Target, a RES family NAD+ phosphorylase from Paracoccaceae: MQNASLPSRSELVRFSGTVWRILFADQSNAPFEAARAPAGRFHHAGQFAIYTSLTAEGCGVAIKRYVTARDPARVILALDVRNASLLDVTHNNDASMVWQDVHESGQPSPTWAFSDQARAHNADGILYSSRSRPDLTHAVFFSADIFSGRINTCQPWPKATEPRLEE

Starting design, an 84-residue minibinder: HGEVYDAVVAAAGGRSLRAVLREILNALKNSGDPVERSLAARIARFLDNRDGDTLSDGELVYYLIYGLDPAERAVLERQARRRQ

The predicted pose of the binder on its target:
């Protein structure tokens, strides 16, 4: 298996376009701040990462099982990315594997092989498939610099009045 | 809620936040106190969920905390501070 090795330039793609991020409404004025500590699928604790989806639907898929009736309001923001160099791993299921159990056990996440490689080659981020919906694409970004800084749209999420409830 | 989140992060000490939450779950799962059992049930459901492809561990734990009532948050904070 060679997909975890250092990427060639043929695995990097240029991306410009709209990405979507879901945030609590009271935090939506700072959509370019990263979750640095603790870790995530494509970052060690302390590293910069902004997680997005290439669709508004992808944002909802990612979080719907965490939502309770007591949650504050959320919004989905459309943001512009300009000329990002992204490692395209949308066809590699290892990038989309369940990572949380391995990390919980005290082992490095296997998904970090992709992000360590991408960061070592100065990629701006990674394109990867949604684990639960492989037809949807997500993007993680390693800096805020490739965002224009403009919020194109801001819409409430969910649009329904009764989200799934935890009991 | 920032105080509860910060306590959980501090308790992790660089380890997985899920690992700390599992320690707390294990401490509370057989409790006679209804608030502790409710929190344990919430943590168990959270740990059983592997969704959240567009979120960090921290963002997901913050989602857990937002879903707790004040008594549950107080228990979580106390448990996290004990593990500092």
């Amino acid at each position: 298996m060679q997909n975890a090795s250092l990427p060639s330039r043929s695995e990097l793609v240029r991306f410009s376009g709209t990405v979507w991020r879901i945030l609590f409404a009271d935090q939506s004025n700072a959509p370019f701040e990263a979750a640095r500590a603790p870790a995530g699928r494509f970052h060690h604790a302390g590293q910069f990462a902004i997680y997005t989806s290439l669709t508004a639907e992808g944002c909802g898929v990612a979080i719907k099982r965490y939502v309770t009736a007591r949650d504050p309001a959320r919004v989905i923001l459309a943001l512009d990315v300009r000329n990002a160099s992204l490692l395209d791993v949308t066809h590699n299921n290892d990038a989309s594997m369940v990572w949380q159990d391995v990390h919980e056990s005290g082992q490095p996440s296997p998904t970090w092989a992709f992000s360590d490689q991408a960061r070592a080659h100065n990629a701006d981020g990674i394109l990867y498939s949604s684990r639960s919906r492989p037809d949807l694409t997500h993007a993680v970004f390693f800096s805020a610099d490739i965002f224009s800084g403009r919020i194109n749209t801001c819409q409430p999420w969910p649009k329904a009045t009764e989200p799934r409830l935890e009991e | 809620h920032g105080e509860v989140y910060d306590a959980v992060v501090a308790a992790a000490g660089g380890r997985s936040l899920r690992a700390v939450l599992r320690e707390i779950l294990n401490a509370l799962k057989n409790s006679g106190d209804p608030v502790e059992r409710s929190l344990a049930a919430r943590i168990a459901r959270f740990l059983d969920n592997r969704d959240g492809d567009t979120l960090s561990d921290g963002e997901l734990v913050y989602y857990l905390i937002y879903g707790l009532d004040p008594a549950e948050r107080a228990v979580l904070e106390r448990q996290a501070r004990r593990r500092q």

The target site combined basic residues (Arg21, Arg41, Arg65, Arg131), a hydrophobic patch (Phe24, Ile63, Tyr66) and a helix bearing Gln100, Asp101, His103 and Glu104. The binder engaged it mainly through helix 2, helix 4 and a central loop spanning residues 49–56. All structures and binding effects here were model predictions, and experiments might show otherwise. Binder mutations came in pairs, so individual contributions could only be inferred.

## Mutant 1

The Ala19Asp, Ser56Leu mutant was predicted to bind far less strongly than the starting design. Ala19 in helix 2 and Ser56 in the central loop had only grazed the target. The mutant could not be placed reliably, leaving the cause uncertain, though leucine may have crowded the target near Ala35 and His43.

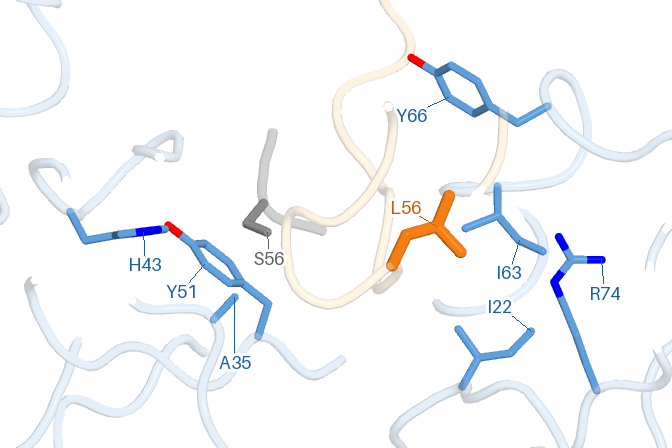
Ser56Leu overlaid on the earlier pose near target Ala35, His43 and Tyr51, with the old side chain gray, the new orange and target residues blue. Here and below, any dashes link polar atoms that lie close in one sampled model; a bond that most other predictions lack is treated as absent in the text.

## Mutant 2

Asp57Glu and Leu60Glu, both in helix 4, had a favorable predicted effect on binding, and this mutant became the current lead. Glu57 kept the backbone hydrogen bond to target Ala39 and, perhaps through its extra reach, added one to His103. Leu60 had simply rested against target Tyr66; Glu60 preserved that packing while hydrogen-bonding to both Tyr66 and Gln100. These gains apparently outweighed the loss of binder Arg18's salt bridges.

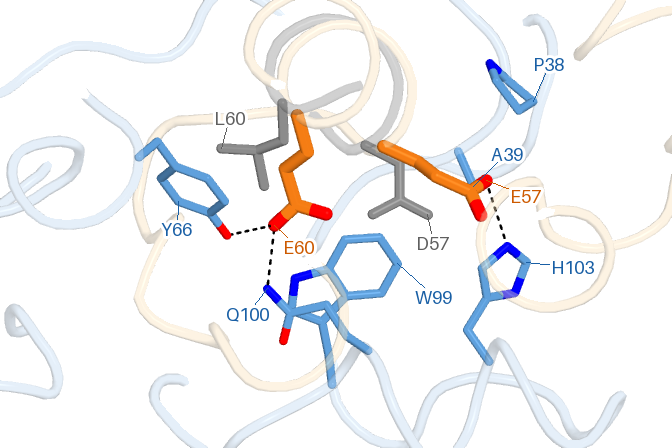
Asp57Glu and Leu60Glu with target Ala39, Tyr66, Gln100 and His103.

## Mutant 3

With Asp51Glu and Ser56Gln in the central loop, the modelled complex was less stable than the current lead's. Asp51 had formed salt bridges with target Arg65 and Arg131, whereas the longer glutamate kept only the second. Position 56 moved its hydrogen bond from the backbone of target Arg36 to that of Ile22, and binder Asp53 lost its bridge to target Arg41.

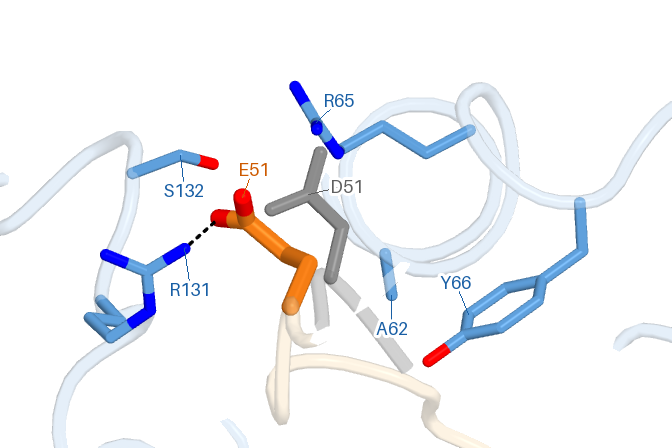
Asp51Glu with target Arg65 and Arg131.

## Mutant 4

The Asp51Arg, Glu57Val mutant was expected to bind far more weakly than the current lead, and no dependable pose emerged. Arginine probably met repulsion from target Arg65 and Arg131, Asp51's former partners, while valine could not reproduce Glu57's hydrogen bond to target His103.

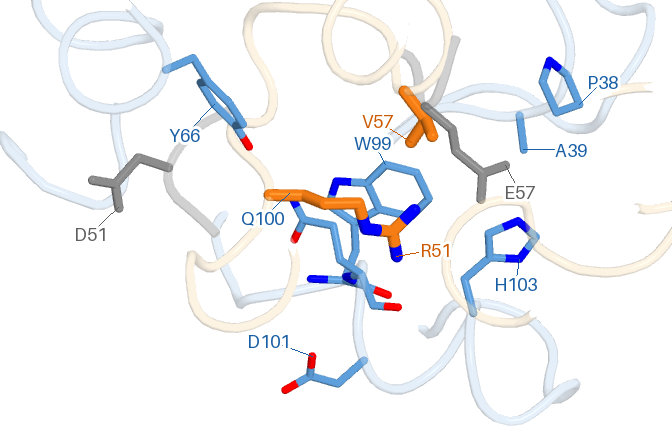
Asp51Arg and Glu57Val overlaid on the earlier pose, with target Pro38, Tyr66 and His103.

## Mutant 5

The computed effect of Arg22Tyr and Tyr63Trp was unfavorable. In helix 2, Tyr22 still touched target Glu104 but lacked the charge for arginine's salt bridge. In helix 4, Trp63 stayed against target Phe24 and Ile63 but traded Tyr66 for Ile22, suggesting that the larger ring sat differently on the patch.

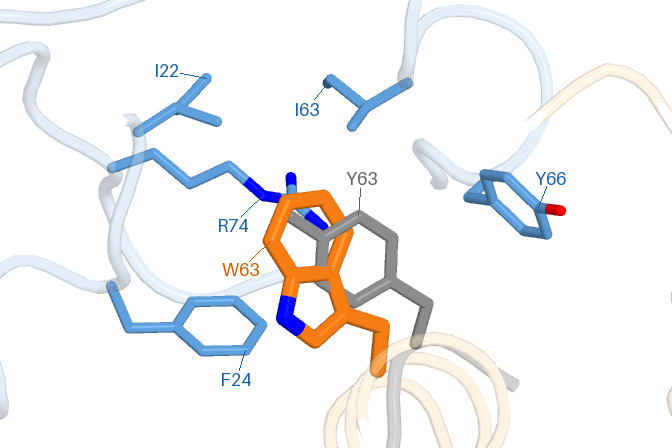
Tyr63Trp with target Ile22, Phe24, Ile63 and Tyr66.

## Mutant 6

Given Glu60Phe and Leu68Ile, the complex was predicted to be less stable. Phe60 lay against target Tyr66 but could not make glutamate's hydrogen bonds to Tyr66 and Gln100, a likely shortcoming shared with the original leucine. Binder loop position 68 only brushed target Arg70 with either side chain.

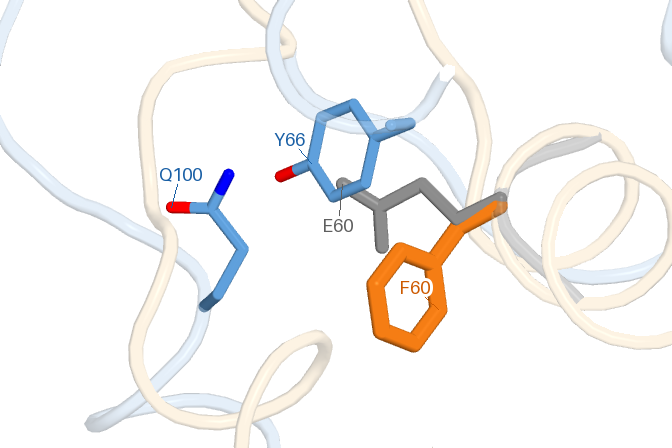
Glu60Phe with target Tyr66 and Gln100.

## Mutant 7

The Ser16Met, Gly67Gln mutant was modelled as binding far less strongly than the current lead. Loop position 16 kept its contact with target His103. At the end of helix 4, where glycine had scarcely met the target, Gln67 hydrogen-bonded to target Tyr66's backbone. However, binder Asp51 and Asp53 lost their bridges to target Arg65 and Arg41, so added bulk may have shifted the central loop.

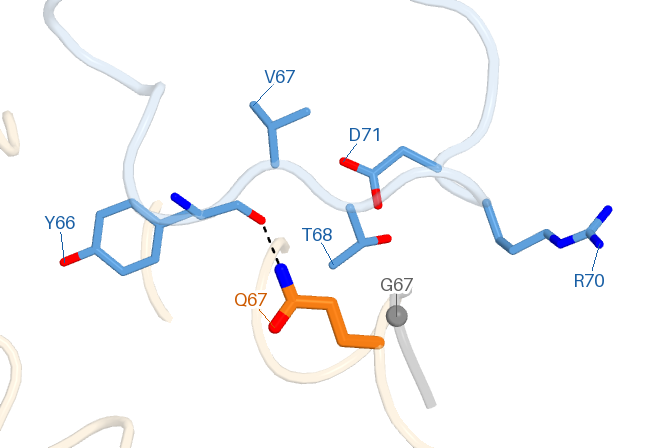
Gly67Gln with target Tyr66, Thr68 and Arg70.

## Mutant 8

Ser16Asn with Gly67Tyr was strongly unfavorable for predicted binding. Ser16 had touched target His103, and Gly67 had lain beside target Thr68, Arg70 and Asp71. A ring may not have fitted against that loop, but there was no trustworthy pose to confirm this.

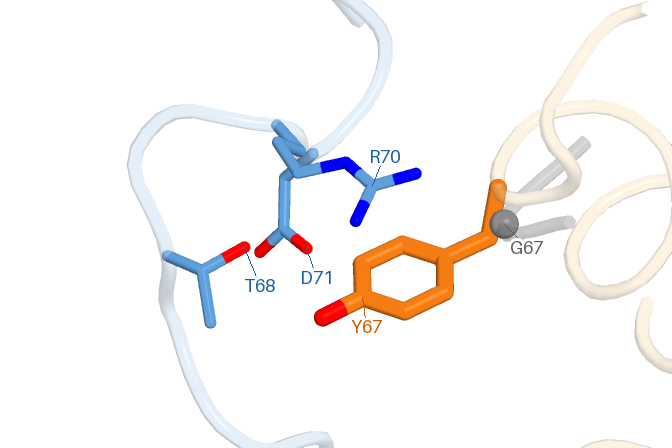
Gly67Tyr with target Thr68, Arg70 and Asp71.

## Mutant 9

With Arg42Ala and Thr54Glu, the computed complex was less stable. Ala42 removed a helix 3 charge near target Arg70, which should have eased repulsion. Glu54 kept threonine's packing against target Ala62 and His138 and added Tyr128, but binder Asp53 lost its contacts with target Arg41, Tyr128 and His138. A longer, acidic neighbor plausibly displaced it.

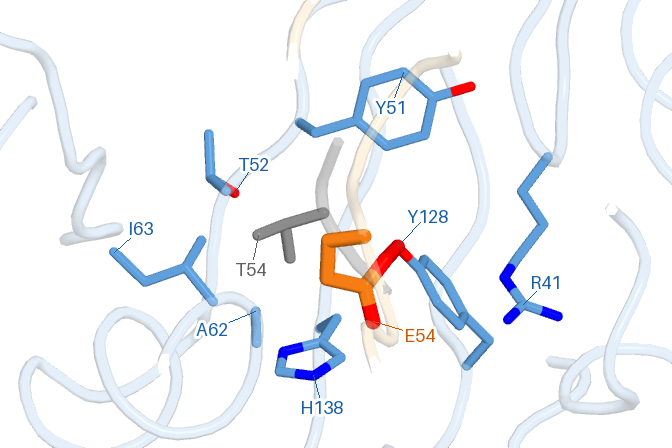
Thr54Glu with target Arg41, Ala62, Tyr128 and His138.

## Mutant 10

The Ser16Ala, Tyr62Asp mutant was predicted to bind more strongly and became the current lead. Alanine touched target His103 as serine had, suggesting that the hydroxyl was dispensable. In helix 4, Tyr62 had leaned on target Arg36, whereas Asp62 complemented its charge with a salt bridge.

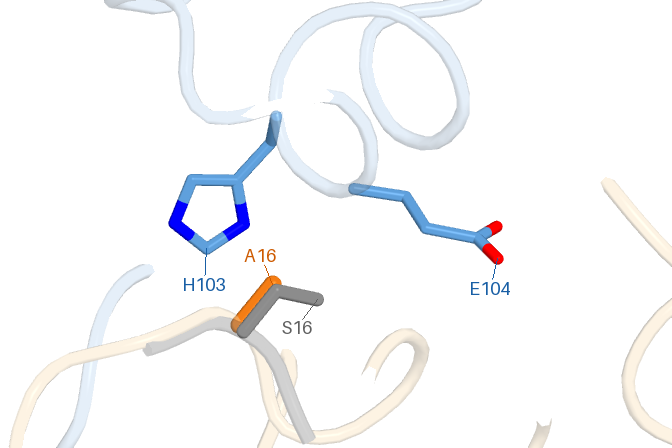
Ser16Ala with target His103 and Glu104.

## Mutant 11

Tyr63Gln and Gly67Ser were favorable for modelled binding and were carried into the current lead. Gln63 retained tyrosine's contacts with the hydrophobic patch and hydrogen-bonded to target Arg74. Ser67, apparently small enough to fit, turned glycine's glancing approach into packing against target Thr68 and a backbone hydrogen bond to Arg70. Binder Asp62 also gained a hydrogen bond to target Gln27.

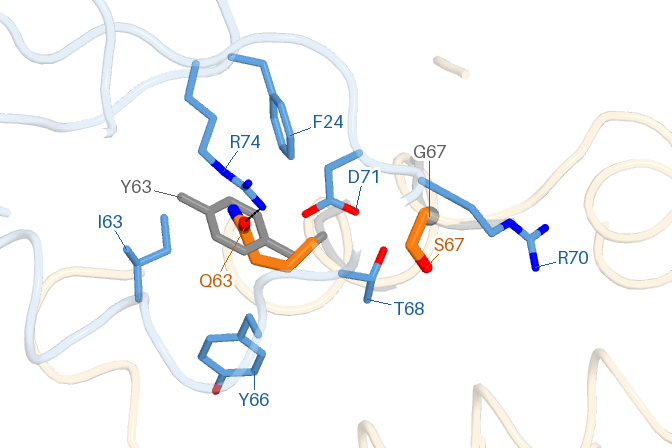
Tyr63Gln and Gly67Ser with target Phe24, Thr68, Arg70 and Arg74.

## Mutant 12

With Tyr5Asn and Asn49Trp, the complex was expected to be about as stable as before, so the current lead stood. Helix 1 lost Tyr5's packing against target Arg36 and Pro38. In the central loop, Trp49 gave up asparagine's hydrogen bond to target Arg65's backbone but reached Ile63. Gains and losses may have cancelled.

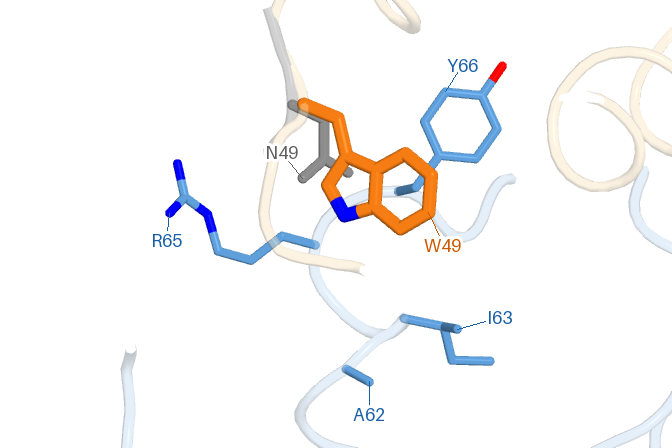
Asn49Trp with target Ile63, Arg65 and Tyr66.

## Mutant 13

The Arg50Leu, Leu68Ser mutant was computed to bind less strongly than the current lead. In the central loop, Leu50 preserved packing against target Val98 and Gln100 but forfeited arginine's salt bridge to Asp101, probably the greater cost. Ser68 gave up only a marginal contact with target Arg70.

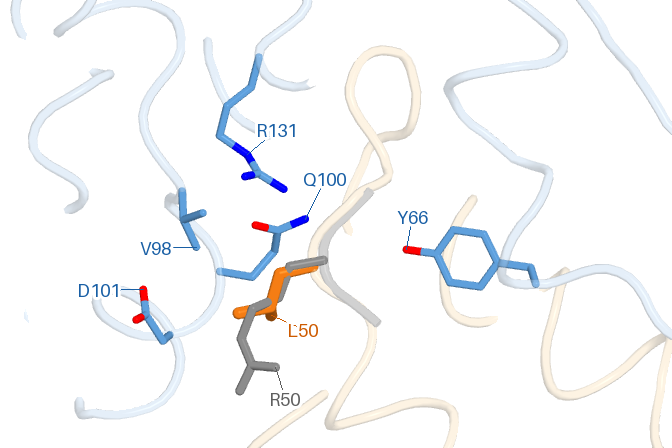
Arg50Leu with target Val98, Gln100 and Asp101.

## Mutant 14

The predicted effect of Asp51Val and Gln63Phe was strongly unfavorable. Val51 touched target Ala62 in place of aspartate's bridges to Arg65 and Arg131. Phe63 still covered the hydrophobic patch but lost glutamine's hydrogen bond to target Arg74. Packing seemed a poor substitute for these polar interactions.

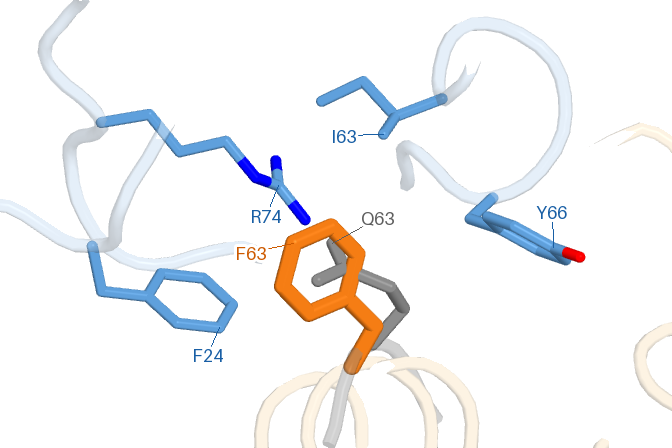
Gln63Phe with target Phe24, Ile63, Tyr66 and Arg74.

## Mutant 15

Given Asn49Phe and Ser56Asp, modelled stability was about unchanged, and neither was kept. Phe49 retained asparagine's packing against target Arg65 and Tyr66 without its hydrogen bond. Asp56 added target His43 to serine's contact with Tyr51, perhaps helping to offset binder Asp51's lost bridge to target Arg131.

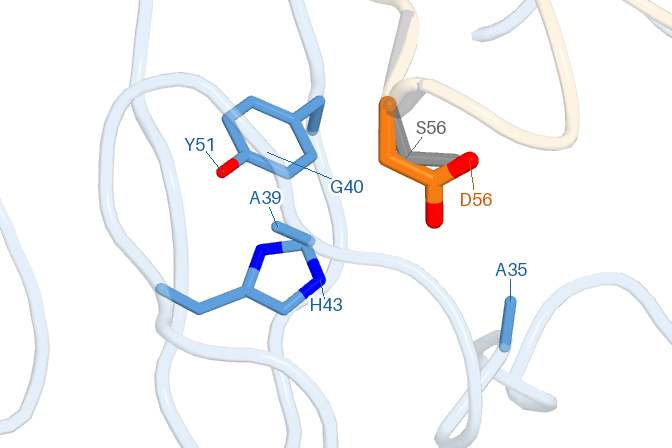
Ser56Asp with target His43 and Tyr51.

## What the predictions favored

Mutant 11 was the best overall, with far stronger predicted binding than the start. It carried Ser16Ala, Asp57Glu, Leu60Glu, Tyr62Asp, Tyr63Gln and Gly67Ser.

Final sequence: HGEVYDAVVAAAGGRALRAVLREILNALKNSGDPVERSLAARIARFLDNRDGDTLSEGEEVDQLIYSLDPAERAVLERQARRRQ

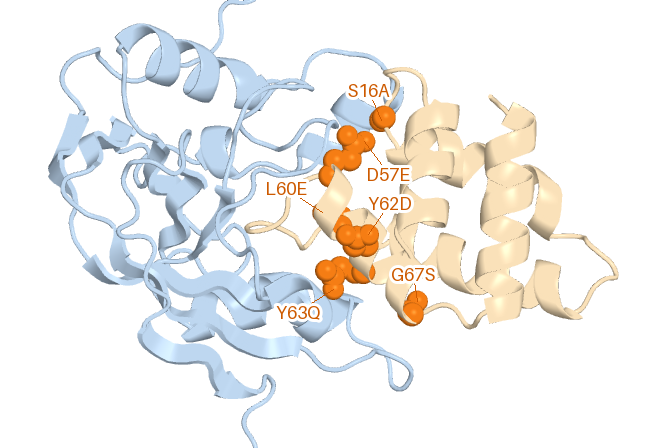
The final complex, with the target pale blue, the binder pale orange and side chains differing from the start as orange spheres.

In the binder's central loop, the predictions favored matched charges: Arg50 for target Asp101, a short Asp51 for target Arg65 and Arg131, and Asp53 for target Arg41, with a compact Thr54 next in the binder. Along helix 4 they favored hydrogen-bonding side chains: Glu57 for target His103, Glu60 for target Tyr66 and Gln100, Asp62 for target Arg36 or Gln27, and Gln63 for target Arg74. Small residues suited binder positions 16 and 67, short polar ones suited 56, and 49 tolerated aromatics.

Judging from these paired mutations, the binder changes to avoid were replacing Asp51, removing the positive charge at 22 or 50, putting hydrophobic side chains at 57, 60 or 63, and placing bulky ones at 54, 56 or 67.